# Editing a nanobody against a bacterial cyclic nucleotide-binding domain-containing protein

Target sequence: MQETPSLQDNYRVLELLRSIDKFKPFSEDDLQALLRLGRLRKFDADEIIIREGEDDSWIYFLLTGSAAVMKHQKRVRTFNRSGDIFGEMSILDGQPRSATIRATKVTLLLGVDGSLINSKYKENNLAFCYTLYRLFAEVLAERLRLTTAENVELHRQLQHHQSGR

Starting nanobody, numbered sequentially like the target: EVQLVESGGGLVQPGGSLRLSCAASGFDFDLFGMSWVRQAPGKGLEWVSYIDDGGSTTNYADSVKGRFTISRDNSKNTLYLQMNSLRAEDTASYYCARSLYGPDFPDVWGQGTLVTVSS

Folding the sequences together gives this model.
Amino acid sequence: MQETPSLQDNYRVLELLRSIDKFKPFSEDDLQALLRLGRLRKFDADEIIIREGEDDSWIYFLLTGSAAVMKHQKRVRTFNRSGDIFGEMSILDGQPRSATIRATKVTLLLGVDGSLINSKYKENNLAFCYTLYRLFAEVLAERLRLTTAENVELHRQLQHHQSGR
Amino acid sequence: EVQLVESGGGLVQPGGSLRLSCAASGFDFDLFGMSWVRQAPGKGLEWVSYIDDGGSTTNYADSVKGRFTISRDNSKNTLYLQMNSLRAEDTASYYCARSLYGPDFPDVWGQGTLVTVSS
């Protein structure tokens, strides 16, 4: 894994973020806050981005590349769109990482240390924190809808199998 | 939309020369550093060279130093790689890339152009 220092005043990353739909709810001040707190992190194919059971609170926004959520060496979810977010659950519930996330090709992420957001930054940057947590809520709502649709389909398949006996 | 289009690849004999071009569009080319990266058949990506946004700072992989020259023409939104004294191990697909932070953080890639060095 390679990483940069703080992205404060990095106009190139700022321009990229403005072009990604997921970042459109952020004001200019919010994007500047992301850059101050953020770093680029680059992972080679097959590198571990997040290891299950670790007590870390990095939040990642996908810029380019692809990552997969792994359970028992099986891929259970893929992130491959610019602006995809992962790692947010540890900042929301304070628990160790629930799954391993592995890069599936060379992957470039915007990383933010969630511990800084929870402890020190929150008191002085309420608008930014509101926007960020609203974004997390939107991401979790979409994942819940997708999981619910999969559950309904699995139940339909089980009912069809039982009926066909 | 941001696009990078490489051209100038082909078949060349060992010891020969080739000039690659990369046409950039959809962004302010003169604000970004640029890289060449290559991939030999069945191999991983290998960084080749980097040039900063103004063209004043260049860097090269040890494997190509003294043989390859990176340059850019910001008035034409074009990146170049002059390749001299080509060897069989230079056979690869060559990609240009836009960089966000020095040579190690590319975000946009071209489709590549194939260079084959063979007798």

All structures and binding effects here are computed, not measured.

## P to A at position 106

The first variant changes P to A at position 106 in the binder's CDR3, where the proline only grazes target L108. The calculation favors the edit, and this variant becomes the parent. Alanine makes the same faint contact, so the interface offers no explanation. Removing proline's ring may let the loop settle more comfortably.

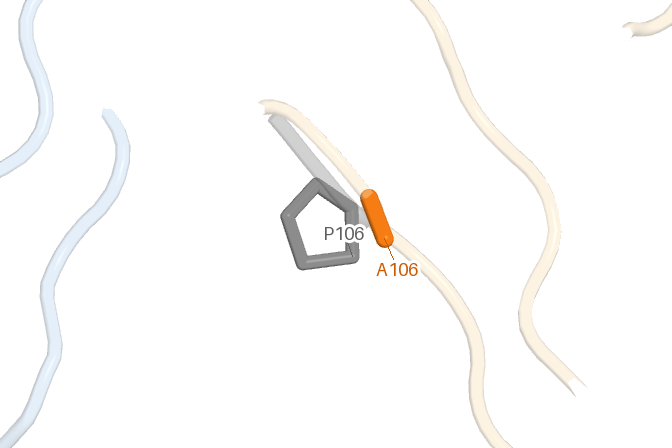
P to A at position 106, with no target residue near enough to draw; close-ups show old side chains in gray, new ones in orange and target residues in blue. These views use one predicted model apiece and draw its polar contacts as dashes; the description keeps to bonds found in a majority of the models.

## F to L at position 105

Next door, binder F105 nestles among target Q2, E3, T4, L40, K42 and L108. With F to L at position 105, predicted binding is much weaker, and no reliable pose emerges. Leucine is still hydrophobic, but probably lacks the breadth to cover this patch.

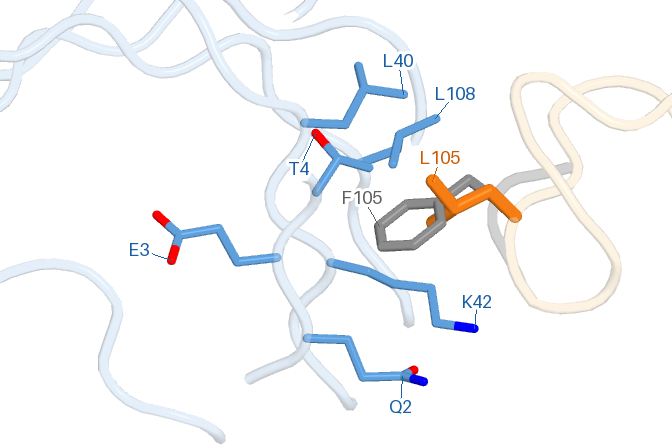
F to L at position 105, laid onto the parent's pose beside target Q2, E3, T4, L40, K42 and L108.

## D to T at position 28, L to I at position 31

In CDR1, binder D28 has no lasting contact, though in the starting design it lies near the like-charged target E15. Binder L31 rests on target Y11 and makes backbone hydrogen bonds to Y11 and R12.

The pair is computed to be favorable, and both edits join the parent. T28 hydrogen-bonds to E15 through both backbone and side chain. I31 packs against Y11 and E15 and keeps the bond to R12, while binder F32 also reaches E15. Replacing an acid with a hydroxyl plausibly suits this acidic neighbor, but neither edit can be credited alone.

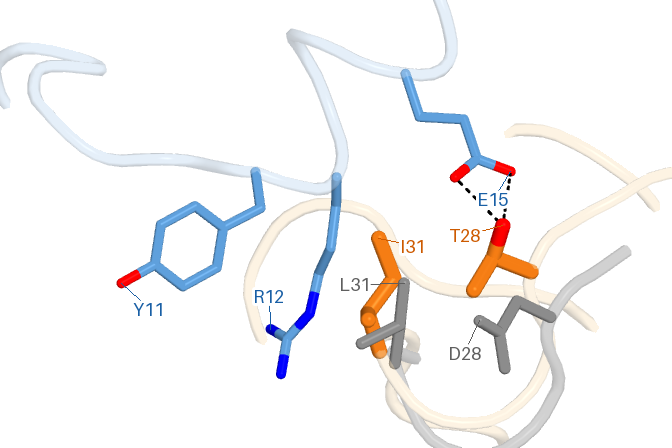
D to T at position 28 and L to I at position 31, with target Y11, R12 and E15.

## T to H at position 28, F to Y at position 105

This variant alters both the threonine bonded to target E15 and the phenylalanine lying against target L40, K42 and L108. It scores far below the parent and has no dependable pose. Histidine may be too bulky for threonine's bonds, or tyrosine's hydroxyl may fit poorly.

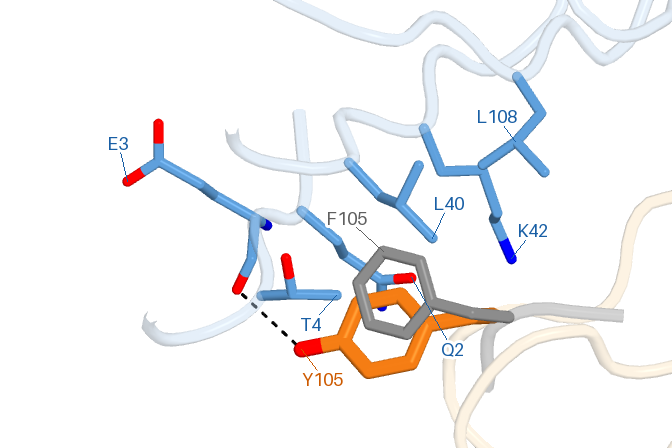
F to Y at position 105, one of the two edits, with target Q2, E3, T4, L40, K42 and L108.

## D to S at position 30, S to Q at position 99

Binder D30 in CDR1 makes no consistent contact, and S99 in CDR3 only brushes target R12. Together the edits are expected to help, and both are carried forward. The new residues touch no more than the old ones, and binder L100 even loses its packing on target V13. The contacts do not account for the gain.

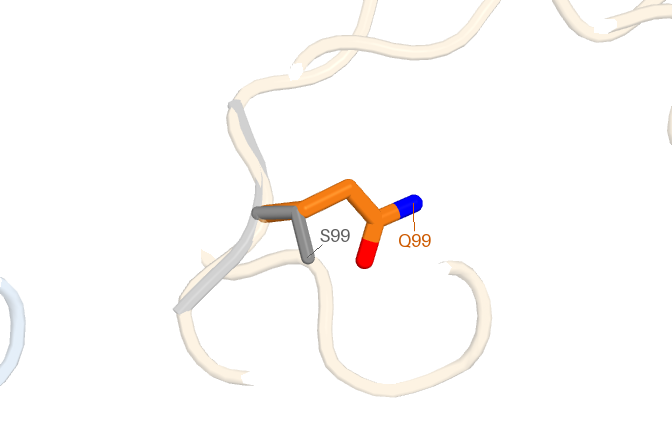
S to Q at position 99, with no target residue close enough to show.

## Q to E at position 99

Here an acid replaces the binder's Q99, which lightly touches target R12. Predicted binding is weaker. E99 forms no salt bridge with the arginine, so the charge may pay for lost water without gaining a partner.

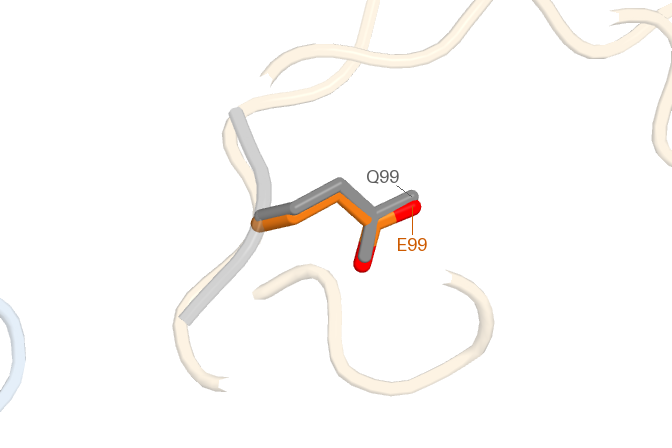
Q to E at position 99, with no target residue in drawing range.

## I to F at position 31, F to D at position 32

Binder I31 lies against target Y11 and bonds to R12 through its backbone, while F32 packs against target R12 and E15. The calculation strongly disfavors this pair.

D32 does form a salt bridge with R12, but binder D53 loses its own, and binder R98 now crowds the like-charged R12. F31 keeps the Y11 contact without the backbone bond, and T28 lets go of E15. The new ion pair seems a poor trade for that network.

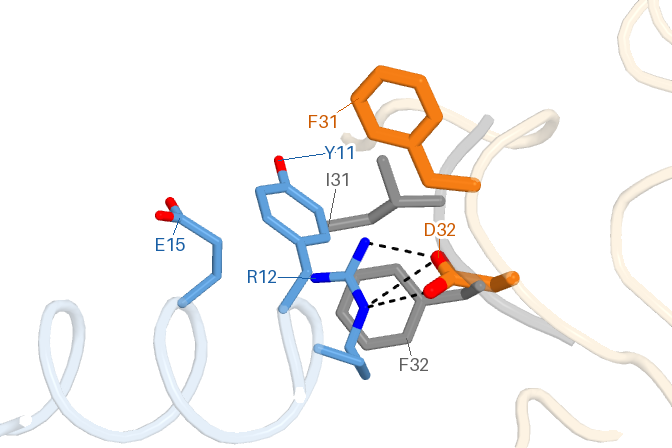
I to F at position 31 and F to D at position 32, with target Y11, R12 and E15.

## R to L at position 98

The binder's R98, at the base of CDR3, makes only glancing contact with target L16. Leucine here is expected to hurt greatly. The pose shifts: binder T28 loses target E15, and the backbone bond to target K42 passes from binder D104 to A106. The arginine may support the loop's shape more than it grips the target.

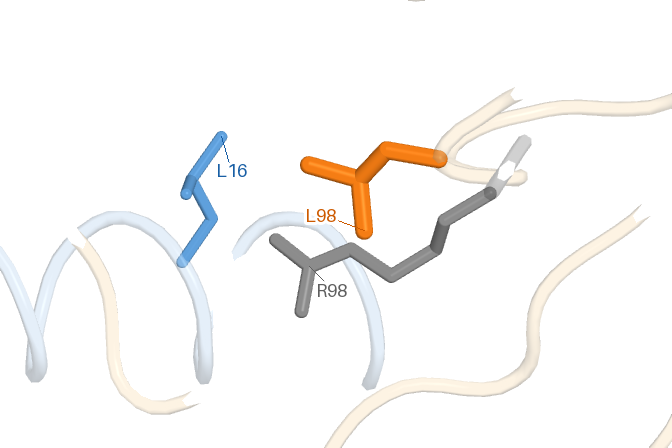
R to L at position 98, beside target L16.

## F to Y at position 105

This edit adds a hydroxyl to the binder ring that sits among target Q2, E3, T4, L40, K42 and L108. The variant scores below the parent. Y105 hydrogen-bonds to the backbone of E3 but no longer packs against Q2 or E3. The site appears to prefer an unadorned ring.

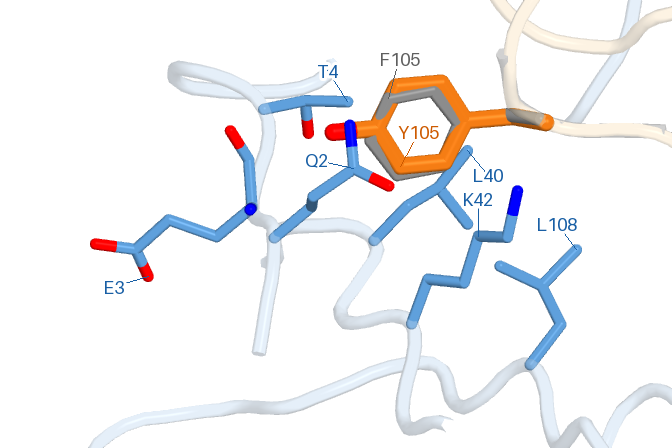
F to Y at position 105, among target Q2, E3, T4, L40, K42 and L108.

## F to I at position 32, D to H at position 53

Both binder residues engage target R12: F32 by packing, which extends to E15, and CDR2's D53 by a salt bridge. Changing them is computed to be highly unfavorable, and the pose becomes uncertain. The arginine probably misses the flat ring, the negative charge or both.

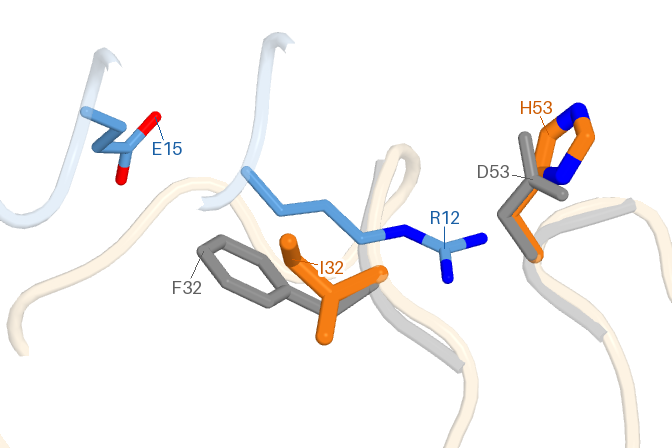
F to I at position 32 and D to H at position 53, laid onto the parent's pose with target R12 and E15.

## R to T at position 98, F to Y at position 105

Binder R98 skims target L16, and F105 covers the patch around target L40 and L108. With both edited, predicted binding is far weaker and no trustworthy pose remains. The tyrosine alone kept a pose on this parent, so losing the arginine likely adds to the damage.

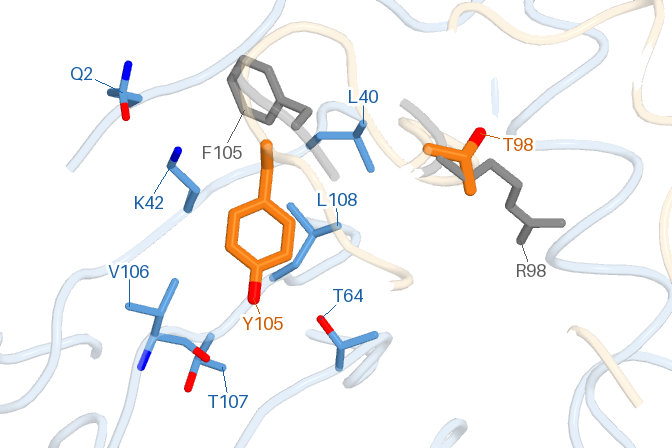
R to T at position 98 and F to Y at position 105, laid onto the parent's pose near target residues including L40, K42, T64 and L108.

## F to L at position 105, on the current parent

The parent now carries edits in CDR1 and at position 99, but its F105 still spans target Q2, E3, T4, L40, K42 and L108. Leucine is again heavily disfavored by the calculation, with no settled pose. The intervening edits apparently cannot make up for the ring.

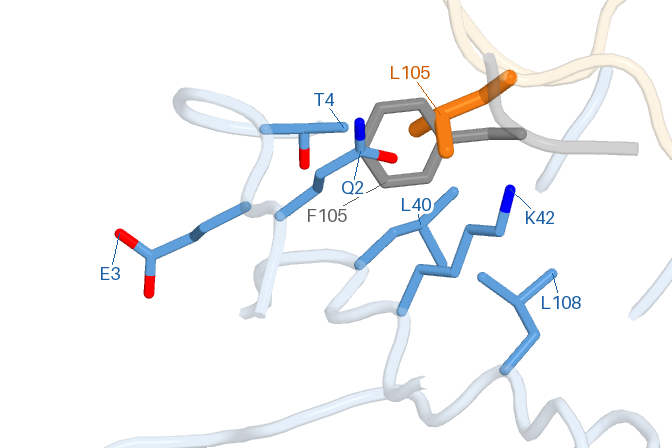
F to L at position 105, with target Q2, E3, T4, L40, K42 and L108.

## F to Q at position 32, D to H at position 107

Binder F32 presses on target R12 and E15, while CDR3's D107 just reaches target L16, T64 and L108. The variant scores well below the parent.

H107 packs against target L16, L63 and T64 and bonds to the L63 backbone. Binder R98 gains target L16 and S19, and binder L45 meets target V106. However, Q32 hardly engages R12 or E15, and both the T28 bonds and the D53 salt bridge disappear. The new contacts seem worth less than those lost.

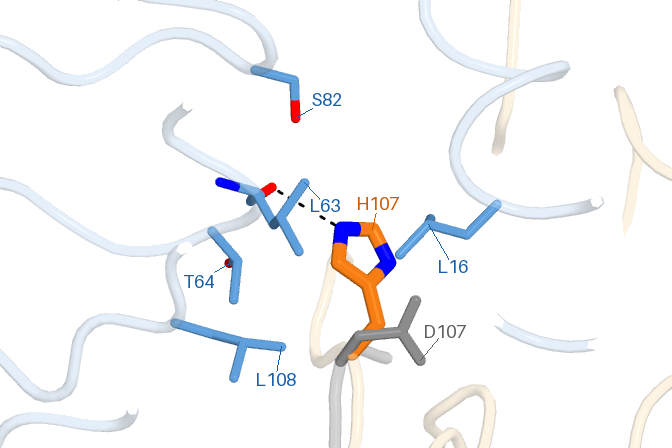
D to H at position 107, one of the two edits, with target L16, L63, T64, S82 and L108.

## F to L at position 32, L to F at position 100

This variant takes the ring from binder F32, beside target R12 and E15, and puts one at binder L100, which packs against target R12, L16 and L40 and makes a backbone bond to N10. It is expected to hurt badly, and no convincing pose is found. Position 32 may need its ring, or position 100 may lack room for one.

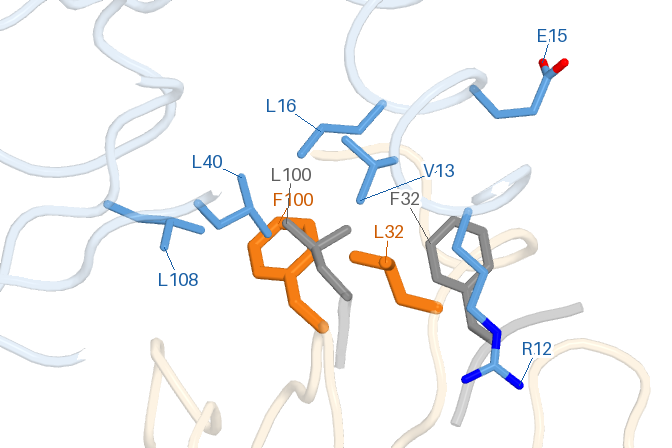
F to L at position 32 and L to F at position 100, with target R12, V13, E15, L16, L40 and L108.

## R to W at position 98

Tryptophan offers a large aromatic surface where binder R98 only grazes target L16. Predicted binding is much weaker, and the model cannot place the binder reliably. Like the leucine result, this suggests a structural role for arginine that hydrophobic bulk cannot fill.

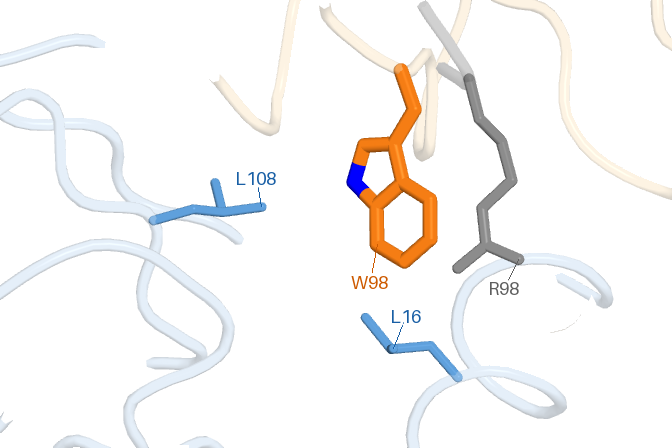
R to W at position 98, near target L16 and L108.

## Y to F at position 101

The binder's Y101 in CDR3 lies against target T4 and P5. Removing its hydroxyl is computed to be unfavorable. F101 packs against the same two residues, so the contacts leave the loss unexplained.

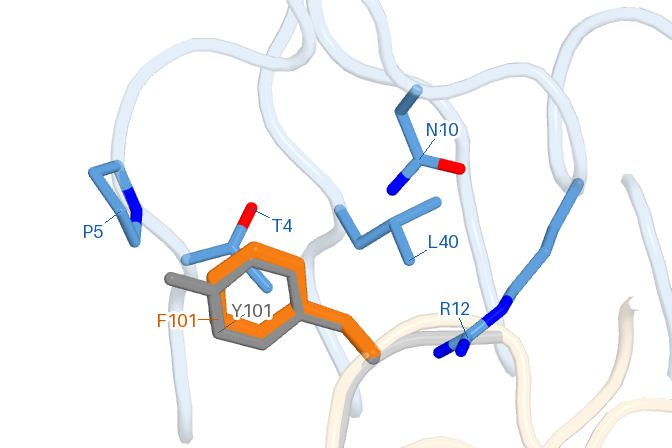
Y to F at position 101, with target T4, P5, N10, R12 and L40.

## Q to N at position 99, Y to A at position 101

Both binder side chains shrink: Q99, at the edge of target R12, and Y101, resting on target T4 and P5. The calculation disfavors this by a wide margin. N99 touches R12 as faintly as before, while A101 merely skims target T4, N10 and L40. Lost ring packing is the likelier cause, though the edits are not separated.

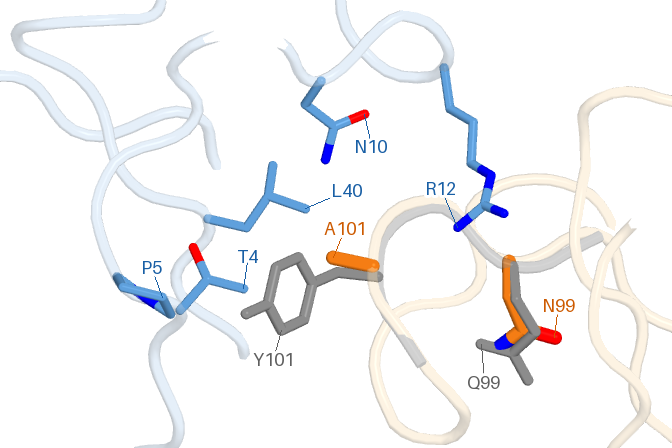
Q to N at position 99 and Y to A at position 101, with target T4, P5, N10, R12 and L40.

## Q to Y at position 99

An aromatic ring replaces binder Q99 and its light contact with target R12. The variant scores below the parent. Y99 also only brushes R12, while binder L100 regains target V13 and binder D104 bonds to target Q2. Nothing in these contacts explains the decline.

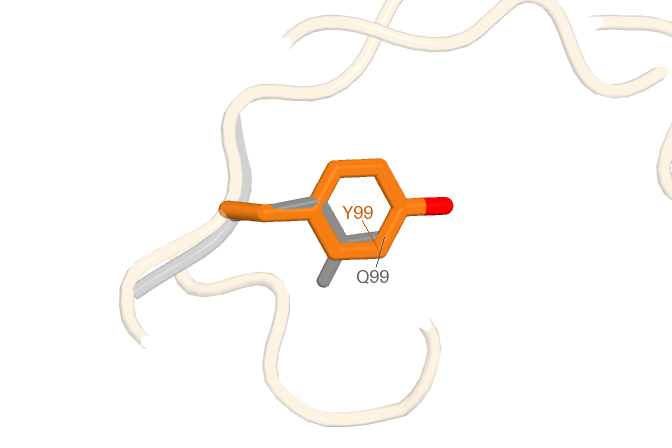
Q to Y at position 99, with no target residue near enough to appear.

## What the predictions favor

The best design carries D to T at position 28, D to S at position 30, L to I at position 31, S to Q at position 99 and P to A at position 106. Its predicted binding is far stronger than the starting design's, with a confidently modelled interface.

Final sequence: EVQLVESGGGLVQPGGSLRLSCAASGFTFSIFGMSWVRQAPGKGLEWVSYIDDGGSTTNYADSVKGRFTISRDNSKNTLYLQMNSLRAEDTASYYCARQLYGPDFADVWGQGTLVTVSS

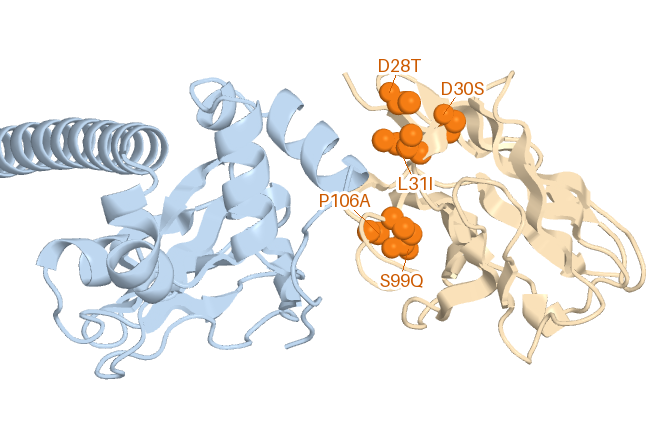
The whole final complex, with the target in pale blue, the binder in pale orange and side chains that differ from the start as orange spheres.

The predictions favor a binder that surrounds the target's helical Y11, R12 and E15. That means a small hydrogen-bonding threonine at 28, a branched hydrophobic residue at 31, phenylalanine at 32 and an acid at 53, although these positions were only edited in pairs.

In CDR3, the calculation prefers phenylalanine at 105 against target L40, K42 and L108, and tyrosine at 101 against target T4 and P5. Binder L100 fits against target R12, L16 and L40, and D104's backbone holds target K42. Arginine at 98, glutamine at 99 and alanine at 106 are favored despite little direct contact.

The predictions argue against shrinking the aromatic residues, swapping phenylalanine and tyrosine at 101 or 105, replacing R98, or putting an acid or a ring at 99. They also disfavor variants that gain new contacts while giving up the binder's hold on target R12 and E15.